Mutational analysis of a nanobody designed against a Collinsella helix-turn-helix domain protein

The target is a helix-turn-helix domain protein from Collinsella.

Target sequence: METTLYIDVCQRLGNTVRCWRVDNGFNKIDFCLMARISRPLLDKIESGQANVTISTLARLAEAMDMDVPDLFL

Starting nanobody, numbered sequentially along the chain: QVQLQESGGGLVQAGGSLRLSCAASGTDEEMDVMGWYRQAPGKERELVAGIDDDGSTSYADSVKSRFTISRDNAKNTVYLQMNSLKPEDTAVYYCAAIAADPFSDFYWGQGTQVTVSS

Predicted starting complex, target first:
Amino acid sequence: METTLYIDVCQRLGNTVRCWRVDNGFNKIDFCLMARISRPLLDKIESGQANVTISTLARLAEAMDMDVPDLFL
Amino acid sequence: QVQLQESGGGLVQAGGSLRLSCAASGTDEEMDVMGWYRQAPGKERELVAGIDDDGSTSYADSVKSRFTISRDNAKNTVYLQMNSLKPEDTAVYYCAAIAADPFSDFYWGQGTQVTVSS
Repeated sequence: METTLYIDVCQRLGNTVRCWRVDNGFNKIDFCLMARISRPLLDKIESGQANVTISTLARLAEAMDMDVPDLFL
Repeated sequence: QVQLQESGGGLVQAGGSLRLSCAASGTDEEMDVMGWYRQAPGKERELVAGIDDDGSTSYADSVKSRFTISRDNAKNTVYLQMNSLKPEDTAVYYCAAIAADPFSDFYWGQGTQVTVSS
């Protein structure tokens, strides 16, 4: 059973990624290529269920032109 | 260790066709998402087309209906059929692939030149 904080953090990341992707007009294939992540990983992130590596956070932040903390607002 | 090798580029007259190929070698794993980018001189690199492992595709608006992306999963190969080529399609075309493994490794080809003359 994961902690409440863990669940909240994963959901914040997922919401930020999904909202940014949709707002900027990217489908999942295009976003995967831009952010250099696989489709299964993107699906898991956007559903709020992914425990990601620091490397993945850096790829997302760079692709979305954000700082890493901004991914969790 | 994993290598992407593009082929099929060249010089072609406007209205002509080319078929690009890109094979991934040096791995037993299937690629997840594969795609093609292009970069013309003085321009930013742009995504041209993408395809995932179940065959779903995406295309840039500038190439819709003229270009077709496809893949052969048994060969870890992606293709780009380019029809009705225009001078503005002139660019270096790059293959990209994301491995299906849990680390989502990303691979980039060295590029192949496509030149469309009027």

All structures and binding changes are computed predictions, not measurements.

Variant 1. Swapping in D32N/V33L/F103Y/F106N gives a weaker predicted binder than the starting design. Originally, binder D32 hydrogen-bonds to the backbone of target R39, binder V33 rests against target C32 and L33, and binder F106 lies against target R36, while binder F103 only grazes target R59. The variant cannot be placed reliably on the target, and no single mutation can be blamed.

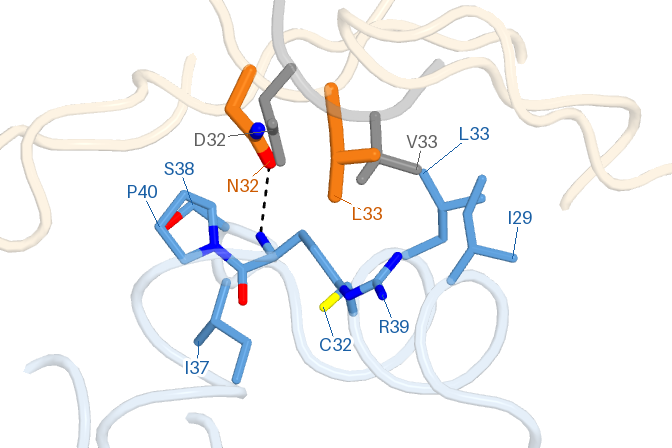
V33L and D32N near target C32, L33, S38 and R39, with old side chains gray, new ones orange and target residues blue. Dashes in these pictures mark polar contacts in a single prediction; the description keeps to bonds found in a majority of the models.

Variant 2. The binder is modified through I98D, and its predicted affinity falls. I98, in CDR3, nestles among target C32, L33, R36, I37 and S38. Aspartate leaves no dependable binding arrangement, probably because burying a charge against this largely nonpolar patch is costly.

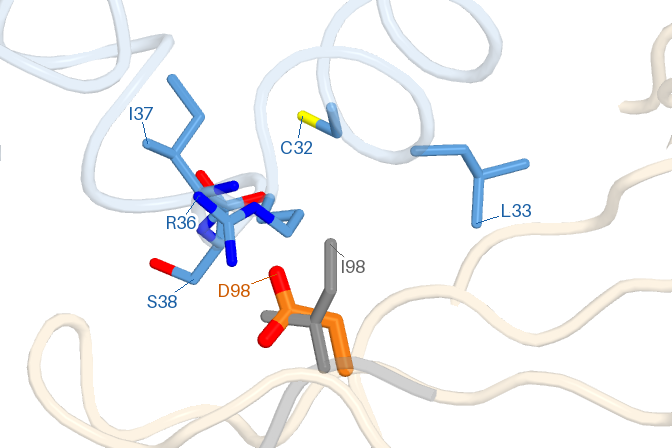
I98D with target C32, L33, R36, I37 and S38.

Variant 3. The computed effect of F103G is neutral for binding. This CDR3 phenylalanine only brushes target R59, whereas glycine hydrogen-bonds to that residue through its own backbone. The ring appears dispensable, and the starting design remains the current lead.

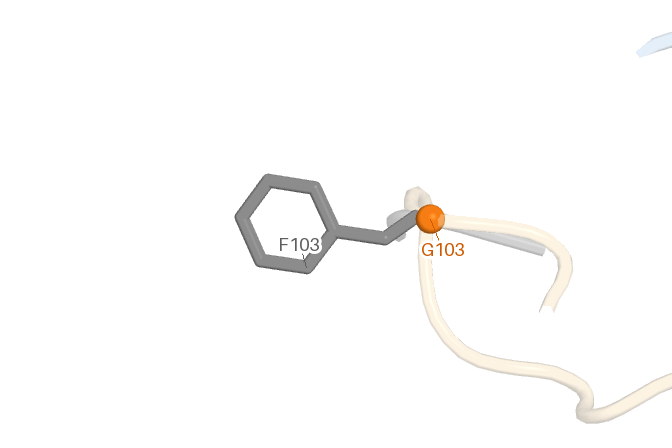
F103G, with no target residue near enough to draw.

Variant 4. With A99L, predicted affinity stays where it was. A99, in CDR3, makes marginal contact with target S38, and leucine finds no lasting partner, so the added bulk seems to go unused. The mutation is not adopted here.

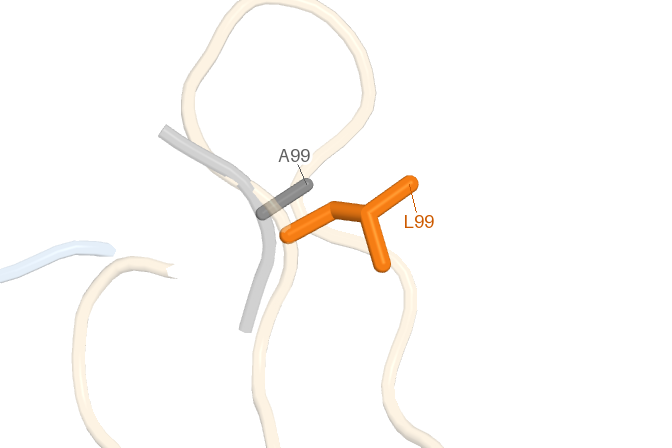
A99L, with no target residue within drawing range.

Variant 5. For A99L/S104Q, predicted binding improves relative to the current lead, and both mutations are carried forward. S104, in CDR3, contacts target I37 and hydrogen-bonds to target S38 and R59. Glutamine instead lies against target S38 and L41, while binder Y37 loses its hydrogen bond to the backbone of target L33. Because A99L alone is neutral and still makes no steady contact, the gain probably comes from glutamine's longer reach.

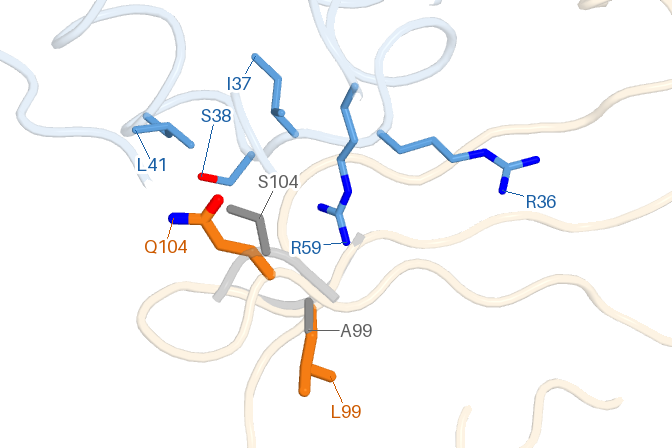
S104Q and A99L with target I37, S38, L41 and R59.

Variant 6. Swapping in G50L gives a much weaker predicted binder. G50, in CDR2, sits just within reach of target I29 and L33. With leucine no credible complex emerges, suggesting that there is no room for a large side chain, even beside hydrophobic neighbors.

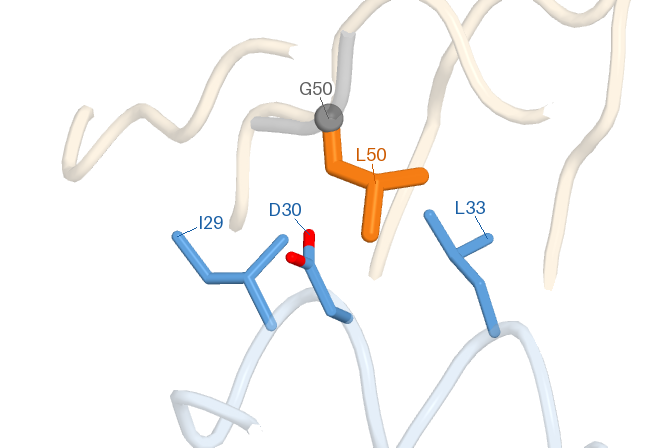
G50L overlaid on the earlier design's pose, with target I29, D30 and L33.

Variant 7. The binder is modified through A100D, and its predicted affinity rises sharply, making this the current lead. Alanine at this CDR3 position has no stable contact, whereas aspartate hydrogen-bonds to target S38 and fits against target S38 and P40. A short carboxylate is a good acceptor for a serine hydroxyl, which plausibly outweighs the loss of packing between binder Q104 and target S38.

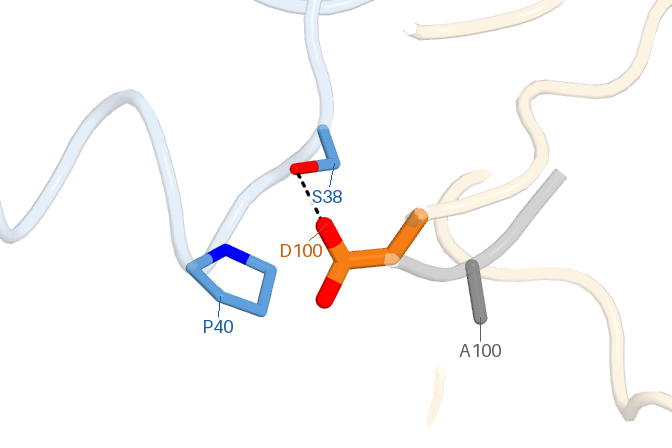
A100D with target S38 and P40.

Variant 8. The computed effect of D100S is strongly unfavorable for binding. Serine keeps none of aspartate's contacts with target S38 and P40, and the lead's hydrogen bond from the binder F103 backbone to target R59 also disappears. Polarity alone seems insufficient: like alanine, serine lacks aspartate's reach and charge.

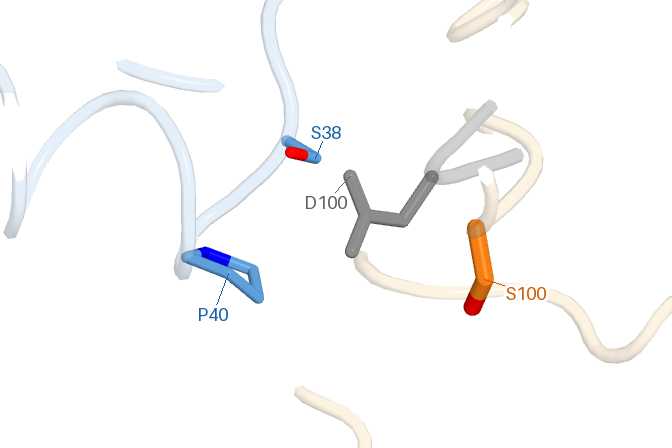
D100S with target S38 and P40.

Variant 9. With V33G/S58A/D100E/F106V, predicted affinity falls steeply, and the complex becomes uncertain. The mutations remove the binder S58 hydroxyl, a hydrogen-bond partner for target N27 and D30, trim side chains that meet target C32, L33 and R36, and lengthen the acid facing target S38. Any of these could contribute.

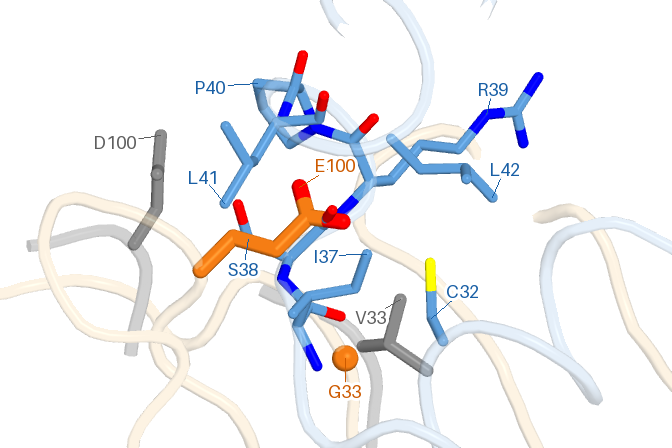
D100E and V33G overlaid on the earlier design's pose, with target C32, S38, R39 and P40.

Variant 10. For S56D, predicted binding is essentially unchanged from the current lead, which is retained. Serine and aspartate at this CDR2 position both merely skim target I29, so the new charge probably stays in solvent at the rim of the interface.

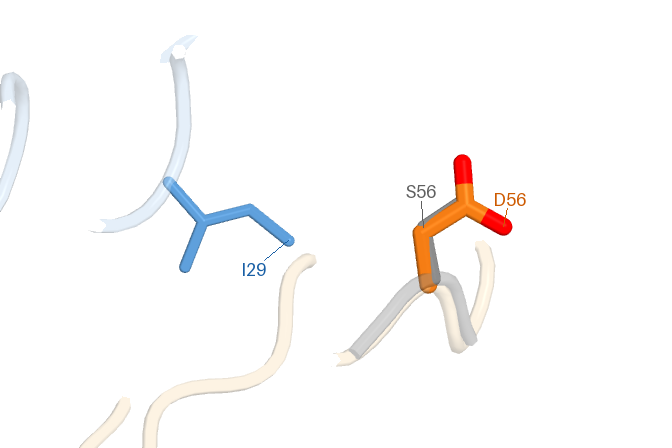
S56D beside target I29.

Variant 11. Swapping in S56V gives a design expected to bind much like the current lead. Valine turns serine's glancing contact with target I29 into hydrophobic packing. The contacts do not explain why this brings no gain, and the mutation is not kept.

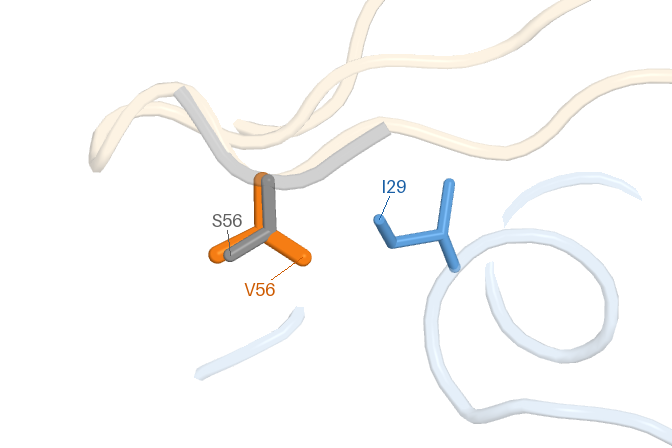
S56V beside target I29.

Variant 12. The binder is modified through V33Y, and its predicted affinity drops sharply. V33, in CDR1, fits against C32 and L33 on a target helix, but the tyrosine variant has no well-defined placement. The space probably suits a compact aliphatic group and cannot hold a phenol ring.

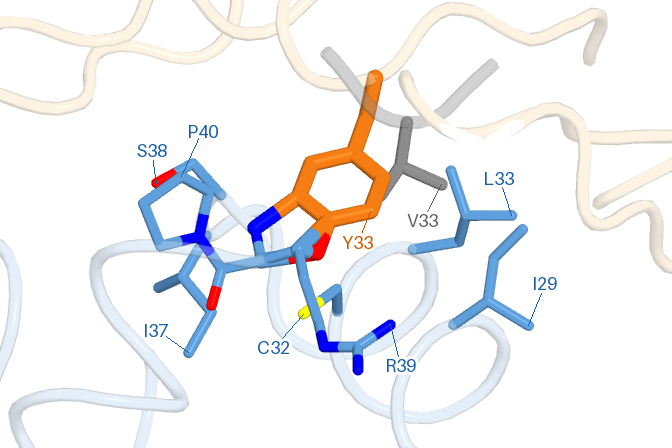
V33Y with target I29, C32, L33 and R39.

Variant 13. The computed effect of D32M/M34F/S58V/I98T is strongly unfavorable, with no trustworthy bound structure. Binder positions 32 and 58 lose polar groups facing the target R39 backbone and target N27 and D30, respectively. Binder position 34, which hardly reaches target L33, gains a ring, and position 98 becomes more polar. Mismatched polarity is a plausible cause, although the mutations are not separated.

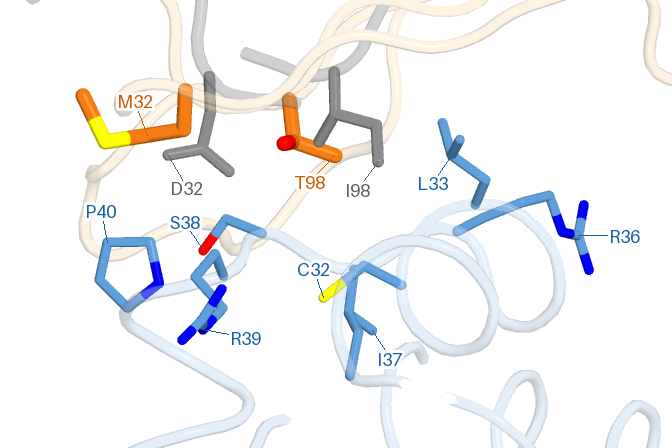
I98T and D32M with target C32, L33, I37, S38 and R39.

Variant 14. With G35K/I98P/F103H/F106Q, predicted affinity falls greatly, and no convincing pose remains. Lysine adds a long, charged side chain where binder G35 just meets target L33, and proline may distort CDR3 at a central contact. The binder also loses the F106 ring that covers target R36 and alters F103, whose backbone bonds to target R59. Their individual contributions are unresolved.

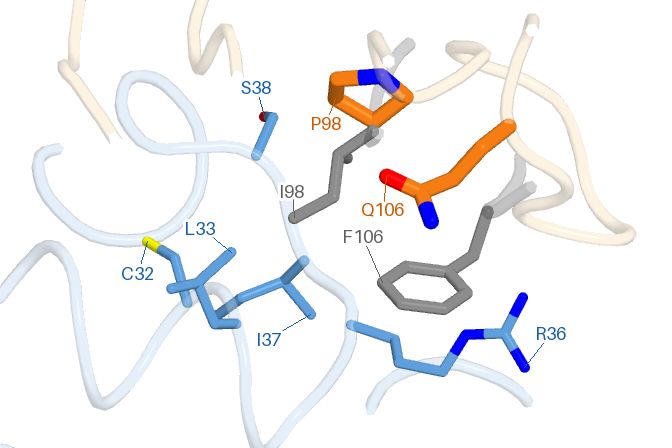
I98P and F106Q with target C32, L33, R36, I37 and S38.

Variant 15. For D54G/I98V/D101N/F103G, predicted binding improves, and this variant becomes the current lead. Binder V98 keeps isoleucine's contacts with target I37 and S38 but gives up target C32, L33 and R36, while binder V33 gains contact with target R39. Binder position 103 loses its backbone hydrogen bond to target R59, and positions 54 and 101 have no steady partner before or after. These contacts do not readily explain the gain. Removing two negative charges or relaxing the loops might help, but no mutation can be credited alone.

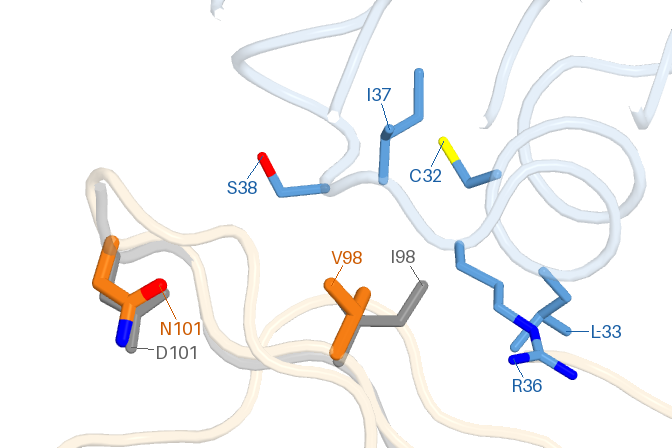
I98V and D101N with target C32, L33, R36, I37 and S38.

Variant 16. Swapping in D32L/S58V/Q104I/F106Y gives a far weaker predicted binder with no reliable docking. In the current lead, binder Q104 hydrogen-bonds to target S38, touches target L41 and bonds through its backbone to target R59. Aliphatic side chains at binder positions 32, 58 and 104 cannot form hydrogen bonds, which likely contributes, although the added hydroxyl near target R36 may also matter.

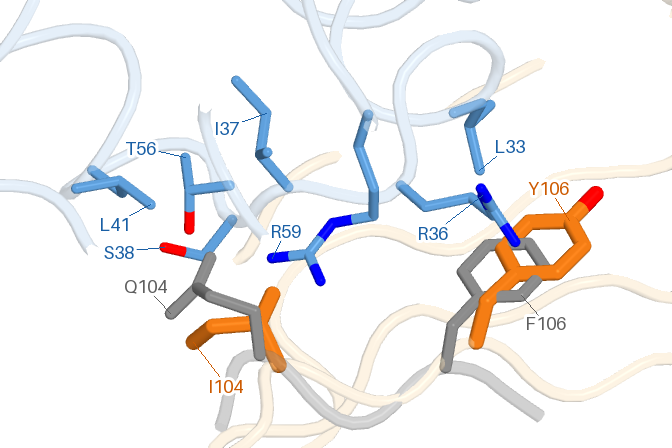
Q104I and F106Y with target R36, S38, L41 and R59.

The best design overall is variant 15, which carries D54G/I98V/A99L/A100D/D101N/F103G/S104Q and is predicted to bind far better than the start, with a confidently modelled interface.

Final sequence: QVQLQESGGGLVQAGGSLRLSCAASGTDEEMDVMGWYRQAPGKERELVAGIDDGGSTSYADSVKSRFTISRDNAKNTVYLQMNSLKPEDTAVYYCAAVLDNPGQDFYWGQGTQVTVSS

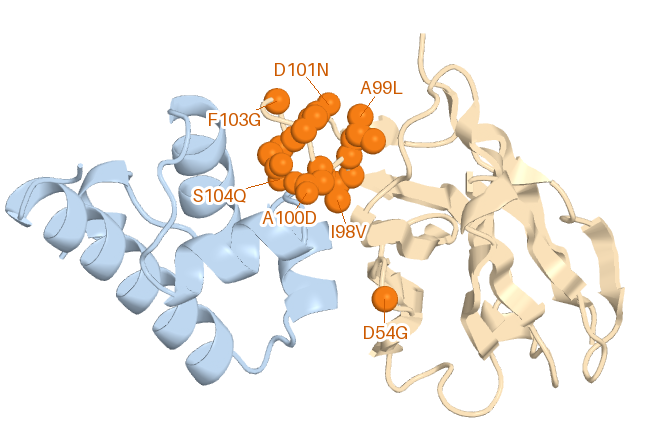
The final complex, with the target pale blue, the binder pale orange and side chains that differ from the start as orange spheres.

The predictions favor a binder that surrounds target S38 with polar side chains. The clearest case is aspartate at binder position 100, where alanine and serine fare far worse, supported by glutamine at 104, which also reaches target L41. Beside these, compact hydrophobic residues are favored: binder V33 against target C32 and L33, and valine or isoleucine at binder position 98 against target I37.

Other contacts persist in the best design but are not tested singly. Binder D32 bonds to the target R39 backbone, binder D52 forms a salt bridge with that arginine, binder S58 bonds to target N27 and D30, and binder F106 covers target R36. Framework residues Y37 and L47 of the binder meet target L33.

Binder positions 56, 99 and 103 tolerate the single mutations tried. The predictions disfavor bulk at binder positions 33 and 50, a negative charge at 98, and combined mutations that replace hydrogen-bonding side chains with nonpolar ones.